A minibinder against bacterial ribonuclease H

The starting design was a 66-residue helical minibinder that lay with its first helix along bacterial ribonuclease H, the enzyme that cleaves the RNA strand of RNA-DNA hybrids. All structures and mutation effects described here came from computational prediction, and none was measured.

Target sequence: MESLPSKTEIVKIYSDGACSGNPGRGGYGVVLIDGGNRTELSQGYRLTTNNRMELLAAITALQSLEGKRRVKLYTDSRYISEAINLGWVKTWQAKNWRKSGRGKVLNPDLWQKLVGLLDKHQVEVIWVEGHAGHKENERADRLAVAAAKSPALAADEGYENSQASDQPALF

Starting binder sequence: MTEEQLYERATDLIEMTGEVQELRFSLRRTPPGSEFARKVQALLNRATEALIKFLAKLKEEIERSQ

Modelled complex:
């Protein structure tokens, strides 16, 4: 009998991103529940986007897990839930994250990370309506908003580097 | 339309609708009349206009594929 995943209990992850603009100051929040053990994660970013914070929330939560796990990931992001559940992420991966001959899908750096984590774990992505009284998603939202207002803002280097590479190569 | 064009348009649509939805959620959590609400509303208006123009162009492309 194979011992996968390493634990039998389902991990519940509630994730949310917030951003004051698009792009702008943002943050993510995570509530992770594992066998009665509850963990909260958050981080603010000085320049990012709404969808990048949603992706980073999911990535950070899944990266925090030890071993292969069964996961229910609750998100209010249609961008994440539909791209995963309708199979678009697998299609993008098969096309090497290219949308056209000249360009890539948005956020290819973060999607590559997330897909690796989705392959490592057994993840069910469950869409929830935002602000509909789901207690843990509301907590994740508050964590994200608070992180975005924090004086301790990190750099979203993947975003910032992609903007720098759009500059003329004259230098 | 070719399969590659359809793939590109579907990907664009996913990304554009995701942005519009996130801006709508951001606006709903923002106090009405604030400077931040006005900024978010302007972003939402621009994203919505871009989506409308995209759909109009997509319709034209479909009609030309006859």
């Amino acid at each position: 009998m194979e011992s996968l995943p390493s634990k039998t209990e389902i991990v519940k992850i509630y994730s949310d991103g917030a951003c004051s603009g698009n792009p702008g100051r943002g943050g993510y929040g995570v509530v992770l529940i594992d066998g009665g053990n509850r963990t909260e994660l958050s981080q603010g970013y000085r320049l990012t986007t709404n969808n990048r914070m949603e992706l980073l929330a999911a990535i950070t939560a899944l990266q925090s897990l030890e071993g292969k796990r069964r996961v229910k990931l609750y998100t209010d992001s249609r961008y994440i839930s539909e791209a995963i559940n309708l199979g678009w992420v697998k299609t993008w991966q098969a096309k090497n994250w290219r949308k056209s001959g000249r360009g890539k899908v948005l956020n290819p750096d973060l999607w590559q990370k997330l897909v690796g984590l989705l392959d490592k774990h057994q993840v069910e992505v469950i869409w929830v309506e935002g602000h509909a009284g789901h207690k843990e998603n509301e907590r994740a939202d508050r964590l994200a908003v608070a992180a975005a207002k924090s004086p301790a803002l990190a750099a979203d280097e993947g975003y910032e580097n992609s903007q720098a590479s759009d500059q003329p190569a004259l230098f | 339309m070719t399969e590659e064009q359809l793939y590109e348009r579907a990907t664009d649509l996913i990304e554009m609708t995701g942005e519009v939805q996130e801006l709508r959620f951001s606006l709903r959590r923002t106090p009405p009349g604030s400077e931040f609400a006005r900024k978010v509303q302007a972003l939402l208006n621009r994203a919505t206009e871009a989506l409308i123009k995209f759909l109009a162009k997509l319709k034209e492309e479909i009609e030309r594929s006859q």

Near the beginning of helix 1, binder residues Y7, A10, T11 and I14 covered a patch formed by target W88 and W92. Around them, binder E4 made a salt bridge with target K95, and binder D12 and E15 paired with target K99. Farther along, the interface was more polar: binder Q21 met target R78, binder E22 lay against target N50 and near the like-charged E54, and binder R29 paired with target D16 and D141. From helix 2, F36 and L43 rested on target S20 and G21. Each mutant was made from and compared with the best design so far, called the reference.

Mutant 1 combined I14->F and F25->Y in helix 1 and ranked about level with the starting design. The phenylalanine at 14 kept target W88 and W92 and also reached Y79, E82 and A83, while either ring at 25 only grazed target D76. Losses elsewhere, including the hydrogen bond from binder T11 to target W92, may have offset the wider packing. Neither mutation was kept.

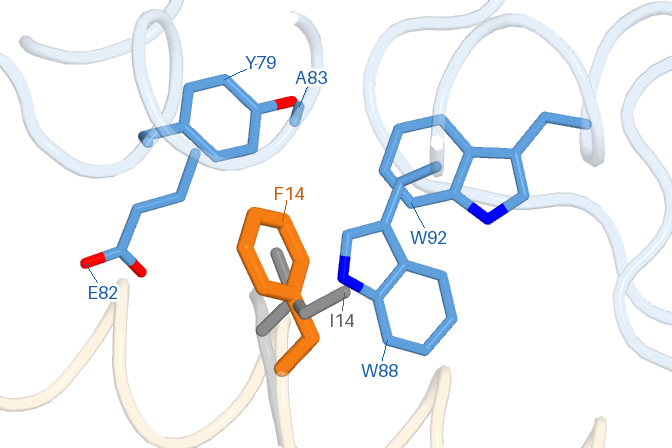
I14->F beside target Y79, E82, A83, W88 and W92, with the old side chain in gray, the new one in orange and target residues in blue. Throughout, dashed lines are the polar contacts of just the one model drawn; the description keeps to bonds found in a majority of the models.

Mutant 2, T11->M in helix 1, was predicted to impair binding severely. The threonine had hydrogen-bonded to target W92 and fitted against W92, K99 and V105, and with methionine the binder could not be placed reliably. A longer side chain without a hydroxyl probably suited this close-fitting site poorly, and T11 stayed.

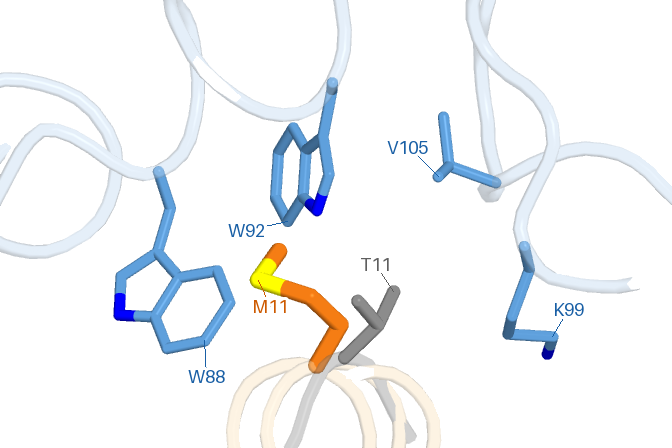
T11->M laid onto the reference pose, with target W88, W92, K99 and V105.

Mutant 3 carried Q21->E, midway along helix 1, and was computed to be strongly favorable. The glutamine had lain against target R78 and hydrogen-bonded to its backbone. Glutamate bonded to the backbone of both R78 and Y79 and also touched S77, plausibly because a carboxylate is a good acceptor for neighboring backbone NH groups. Nearby, binder G18 and E22 gained hydrogen bonds to target N51 and N50, respectively, and binder F25 settled against N50. This mutant became the reference.

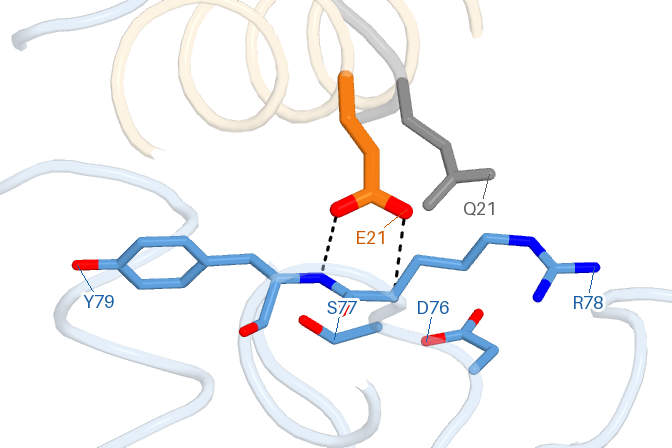
Q21->E with target D76, S77, R78 and Y79.

In mutant 4, F25->K in helix 1 and V40->I in helix 2 left predicted binding essentially unchanged. The phenylalanine had rested on target N50 and D76, whereas lysine formed salt bridges with the acidic cluster of D16, E54 and D76 and a hydrogen bond to the G17 backbone. Binder position 40 loosened its contact with target G21. The cost of stripping water from the charges may have cancelled the benefit of pairing them, and the reference stood.

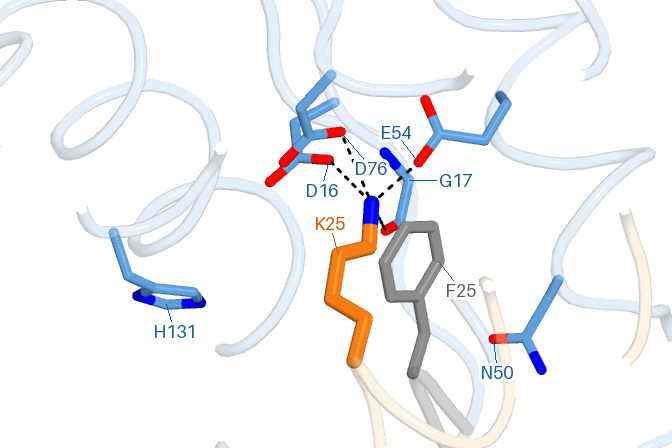
F25->K among target D16, G17, N50, E54 and D76.

Mutant 5, E4->Y at the beginning of helix 1, ranked far lower and was dropped. In the reference, the glutamate only brushed target S100, yet the tyrosine variant gave no dependable model of the complex. So slight a contact does not explain the result.

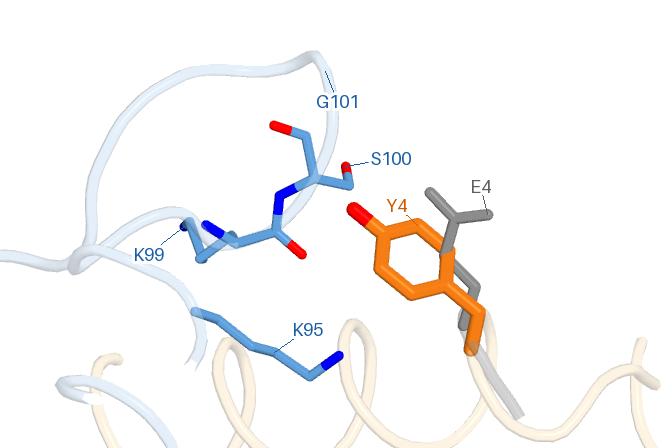
E4->Y superimposed on the reference pose, near target K95, K99, S100 and G101.

Mutant 6 introduced I14->S, which was predicted to destabilize the complex greatly. The isoleucine had pressed against target W88 and W92, and with serine the binding arrangement became uncertain. A small polar group presumably could not cover the indole rings as a branched hydrocarbon did. The mutation was discarded.

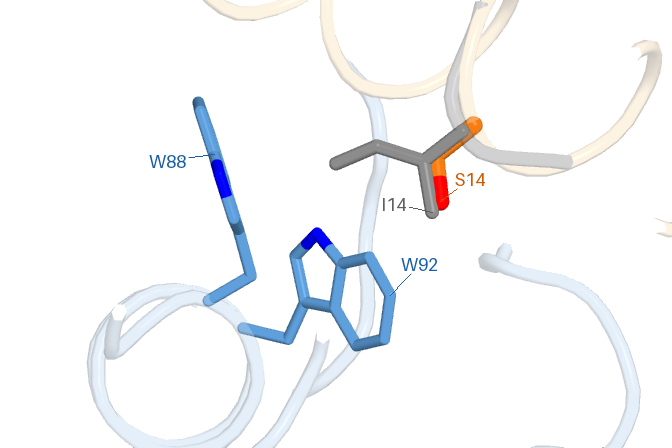
I14->S laid onto the reference pose, facing target W88 and W92.

Mutant 7, I14->Q at the same position, was computed to be highly unfavorable. In place of firm packing on the target tryptophans, glutamine made only glancing contact with R78, Y79, E82, A83 and W92. Together with the serine result, this suggested that the site needed nonpolar surface and that length was no substitute. The binder kept I14.

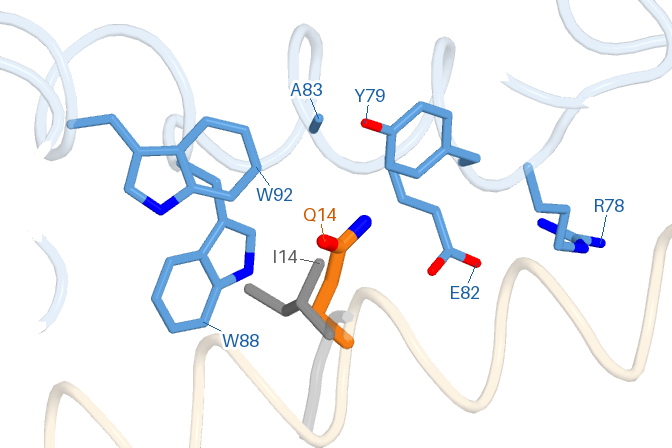
I14->Q with target R78, Y79, E82, A83, W88 and W92.

Mutant 8 paired S26->A in helix 1 with L43->A in helix 2 and was expected to hurt binding badly. The serine had hydrogen-bonded to the backbone of target C19 and G21, while alanine there made no lasting contact. Binder position 43 went from skimming target N22 to lying against G21 and N22, and binder G18 lost its bond to target N51. The missing hydroxyl was a plausible cause, though this pair alone could not separate the mutations. The reference was unchanged.

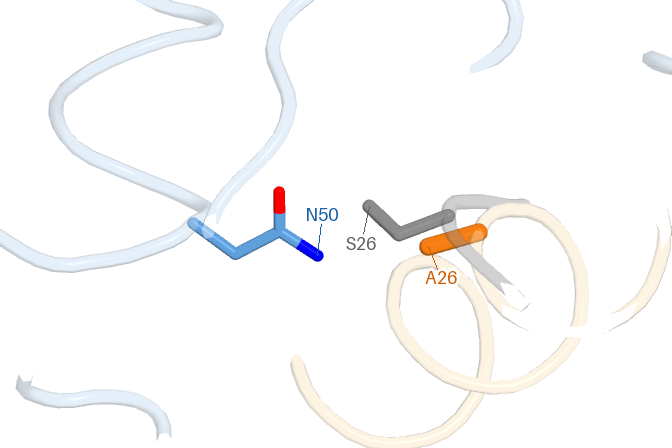
S26->A near target N50, with the earlier binder laid onto the mutant's pose.

Mutant 9, with Y7->I in helix 1 and V40->T in helix 2, ranked lower and was set aside. The tyrosine had spanned target W88, T91, W92, K95 and K99 and hydrogen-bonded to the R98 backbone, but isoleucine reached only W88, T91 and K95. Threonine at 40 gave up the valine's contact with target G21. Either loss could have contributed.

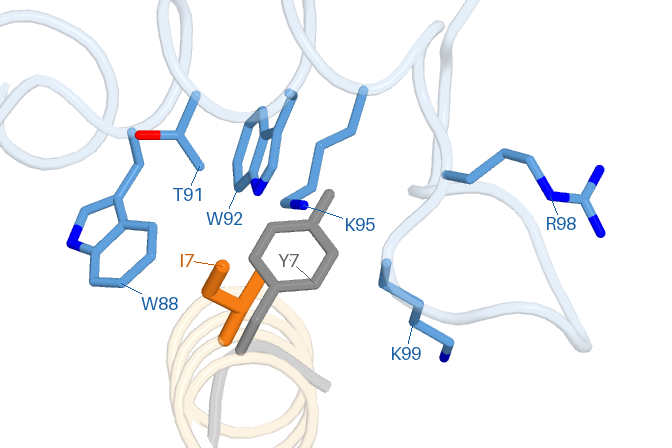
Y7->I against target W88, T91, W92, K95, R98 and K99.

For mutant 10, L23->Q in helix 1, the prediction was a large impairment of binding. The leucine had leaned on target N22, and glutamine kept that contact and added a hydrogen bond. However, binder F25 came away from target D76, and binder R29 lost its salt bridge to target D16. The new bond may have come at the expense of how this end of the helix was seated. L23 was retained.

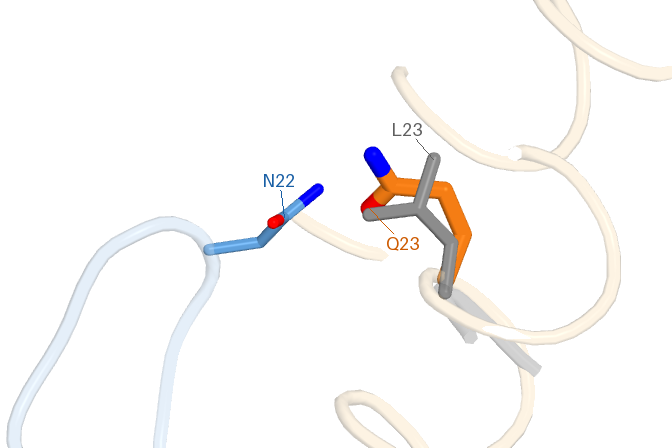
L23->Q next to target N22.

Mutant 11, F25->I, was computed to be unfavorable and was not kept. Isoleucine held no steady contact where the ring had met target N50 and D76, probably because it had less reach. The flanking hydrogen bonds from binder E21 to target Y79 and from binder S26 to target G21 also disappeared.

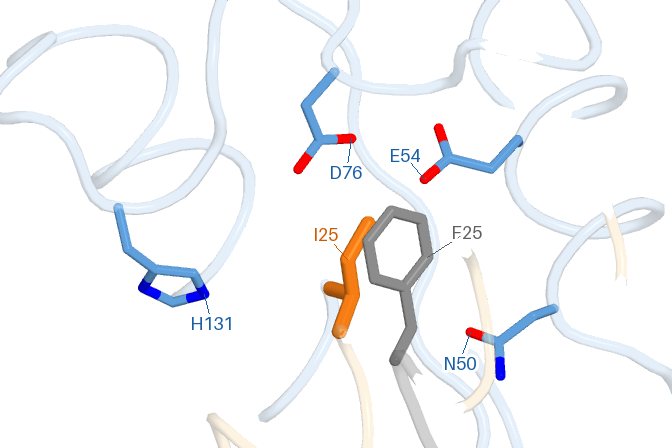
F25->I with target N50, E54, D76 and H131.

Mutant 12 carried A10->G in helix 1 and was predicted to improve binding. The alanine's methyl group had sat against target W88, which glycine hardly reached, but binder I14 now extended its packing to target Y79 and E82. Glycine usually costs some helix stability, so the gain may have come from letting the helix settle closer to the target. This design became the reference, carrying G10 and E21.

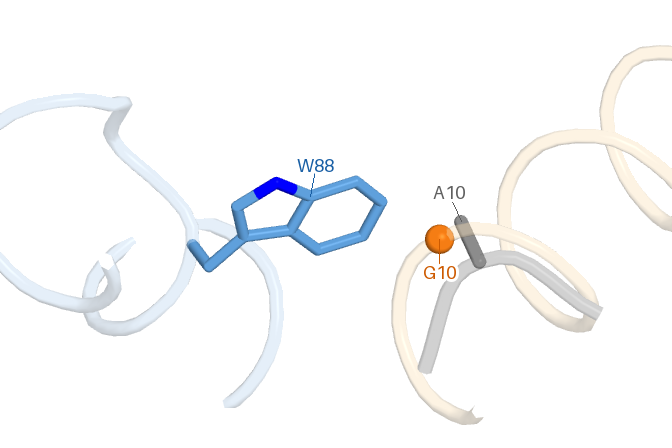
A10->G beside target W88.

Mutant 13 combined T11->L and S26->Y and ranked far below the reference. The threonine had hydrogen-bonded to target W92 and the serine to the backbone of target C19 and G21. With both replaced by bulky residues, no trustworthy placement emerged. Crowding or lost hydrogen bonds at either site could have been responsible, and neither mutation went forward.

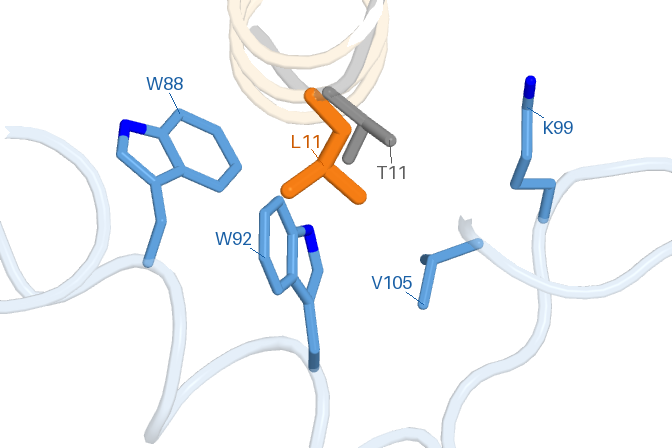
T11->L overlaid on the reference pose, with target W88, W92, K99 and V105.

In mutant 14, Y7->W and F25->Y together were predicted to destabilize the complex markedly. Tryptophan at 7 still touched target W88, T91 and K95 but, like isoleucine earlier, lacked the W92 contact and the bond to the R98 backbone. Tyrosine at 25 gained hydrogen bonds to target G17 and D141, while binder E21, E22 and S26 lost theirs to target Y79, T49 and C19, respectively. The damage could not be assigned to one mutation, and both were dropped.

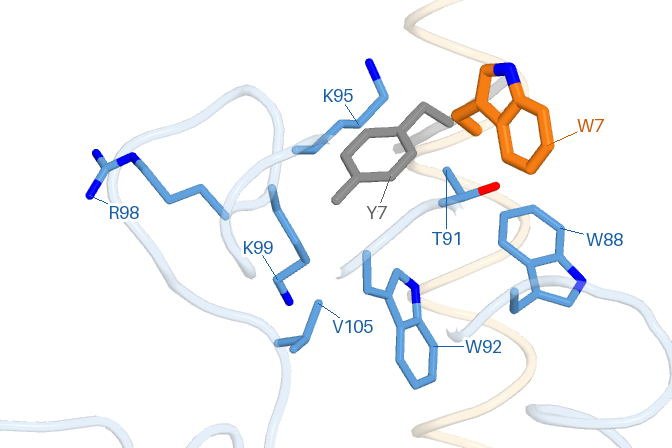
Y7->W among target W88, T91, W92, K95 and R98.

Mutant 15, L43->A alone, was computed to be about neutral, so the reference stayed. The leucine had only skimmed target N22, and alanine had no stable contact. This pointed to S26->A as the likelier source of the loss in mutant 8, although that mutant came from an earlier reference.

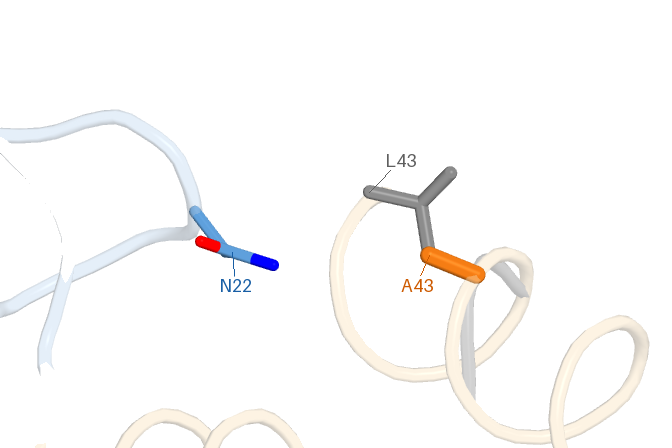
L43->A near target N22.

Mutant 16 joined F36->E with L43->A, both in helix 2, and was expected to help binding. Glutamate at 36 rested on target G21, which the phenylalanine had by then only grazed, and binder E22 gained a hydrogen bond to target N22. Alanine at 43 again stayed clear of the target. Since L43->A alone had been neutral on the same reference, the gain probably came from F36->E or from the combination, perhaps because a flexible polar side chain suited the edge of this target loop. Both mutations entered the reference.

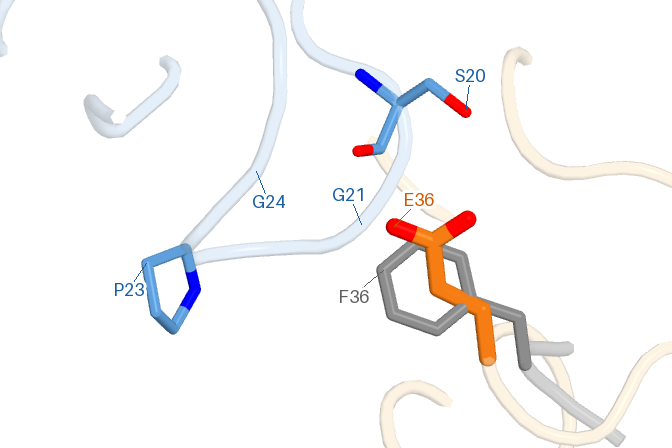
F36->E with target S20, G21, P23 and G24.

Mutant 17, E15->F with F25->N in helix 1, was predicted to impair binding. Phenylalanine at 15 lay against target Y79, W92, V105 and L106 but could not reproduce the glutamate's salt bridge to K99 or its hydrogen bond to the L106 backbone. Asparagine at 25 scarcely reached target N50 and lost D76. Binder E8 picked up a salt bridge to target K99, apparently without making up for these losses, and the pair was not adopted.

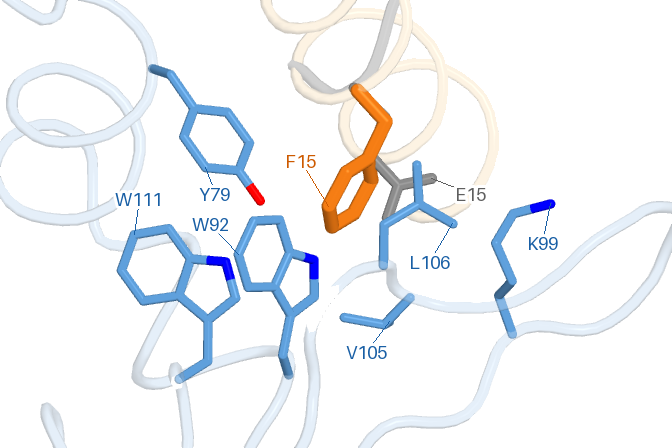
E15->F surrounded by target Y79, W92, K99, V105 and L106.

Mutant 18 carried I14->V and E21->V and ranked much lower. The shorter valine at 14 kept the target tryptophans and touched A83 but lost Y79 and E82. Valine at 21 still met target R78 but had no carboxylate to bond with the backbone there. The binder also shifted on the target, and its G18 lost the bond to target N51. Either mutation may have loosened the helix, and neither was kept.

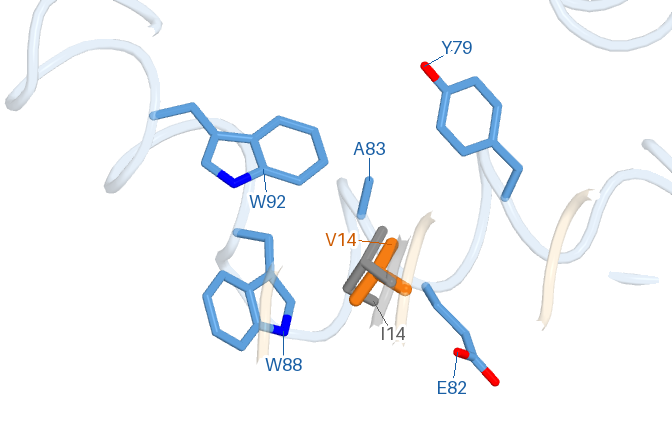
I14->V with target Y79, E82, A83, W88 and W92.

Mutant 19, S26->E, was computed to be unfavorable. The serine had hydrogen-bonded to target N22 and to the backbone of C19 and G21, and of these bonds glutamate kept only that to G21. Binder L23, T30 and E36 also lost contacts with the same target loop, suggesting that the longer side chain disturbed a close fit. S26 remained.

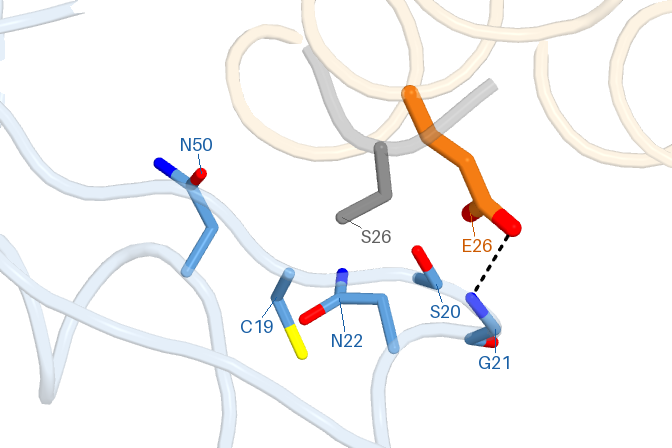
S26->E beside target C19, S20, G21, N22 and N50.

The best design overall was mutant 16, which carried A10->G, Q21->E, F36->E and L43->A. It ranked far higher than the starting design, and its interface was predicted with confidence.

Final binder sequence: MTEEQLYERGTDLIEMTGEVEELRFSLRRTPPGSEEARKVQAALNRATEALIKFLAKLKEEIERSQ

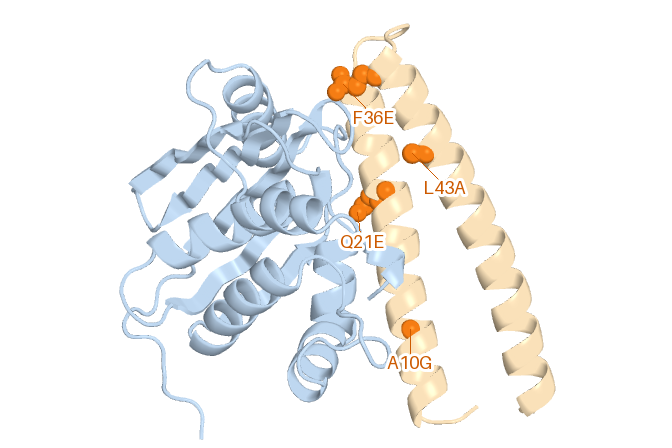
The whole final complex, with the target in pale blue, the binder in pale orange and the side chains that differ from the starting design as orange spheres.

Against this target, the predictions favored a helix held by nonpolar packing at one end and by hydrogen bonds, many to the target backbone, at the other. Over target W88 and W92, they favored tyrosine at binder position 7, glycine at 10, the small hydroxyl-bearing threonine at 11 and a sizeable hydrophobe such as isoleucine at 14, with acidic residues at 12 and 15 facing target K99. In the polar half, the preferred binder had glutamate at 21 for the backbone of target R78 and Y79, G18 and E22 against the target N50-N51 region, and leucine at 23 and serine at 26 beside target C19 to N22. Binder position 25 appeared to need reach, since phenylalanine was retained and lysine or tyrosine each appeared in a neutral pair. Helix 2 touched only the rim, where glutamate at 36 was favored alongside alanine at 43.

The predictions disfavored polar residues at binder position 14, larger ones at 11 and 26, isoleucine at 25, glutamine at 23 and, for no clear reason, tyrosine at 4. Replacements of binder Y7, E15 and E21 also ranked lower, though only paired mutations tested them. New packing or hydrogen bonds generally brought no predicted gain when existing polar contacts along helix 1 were lost in exchange.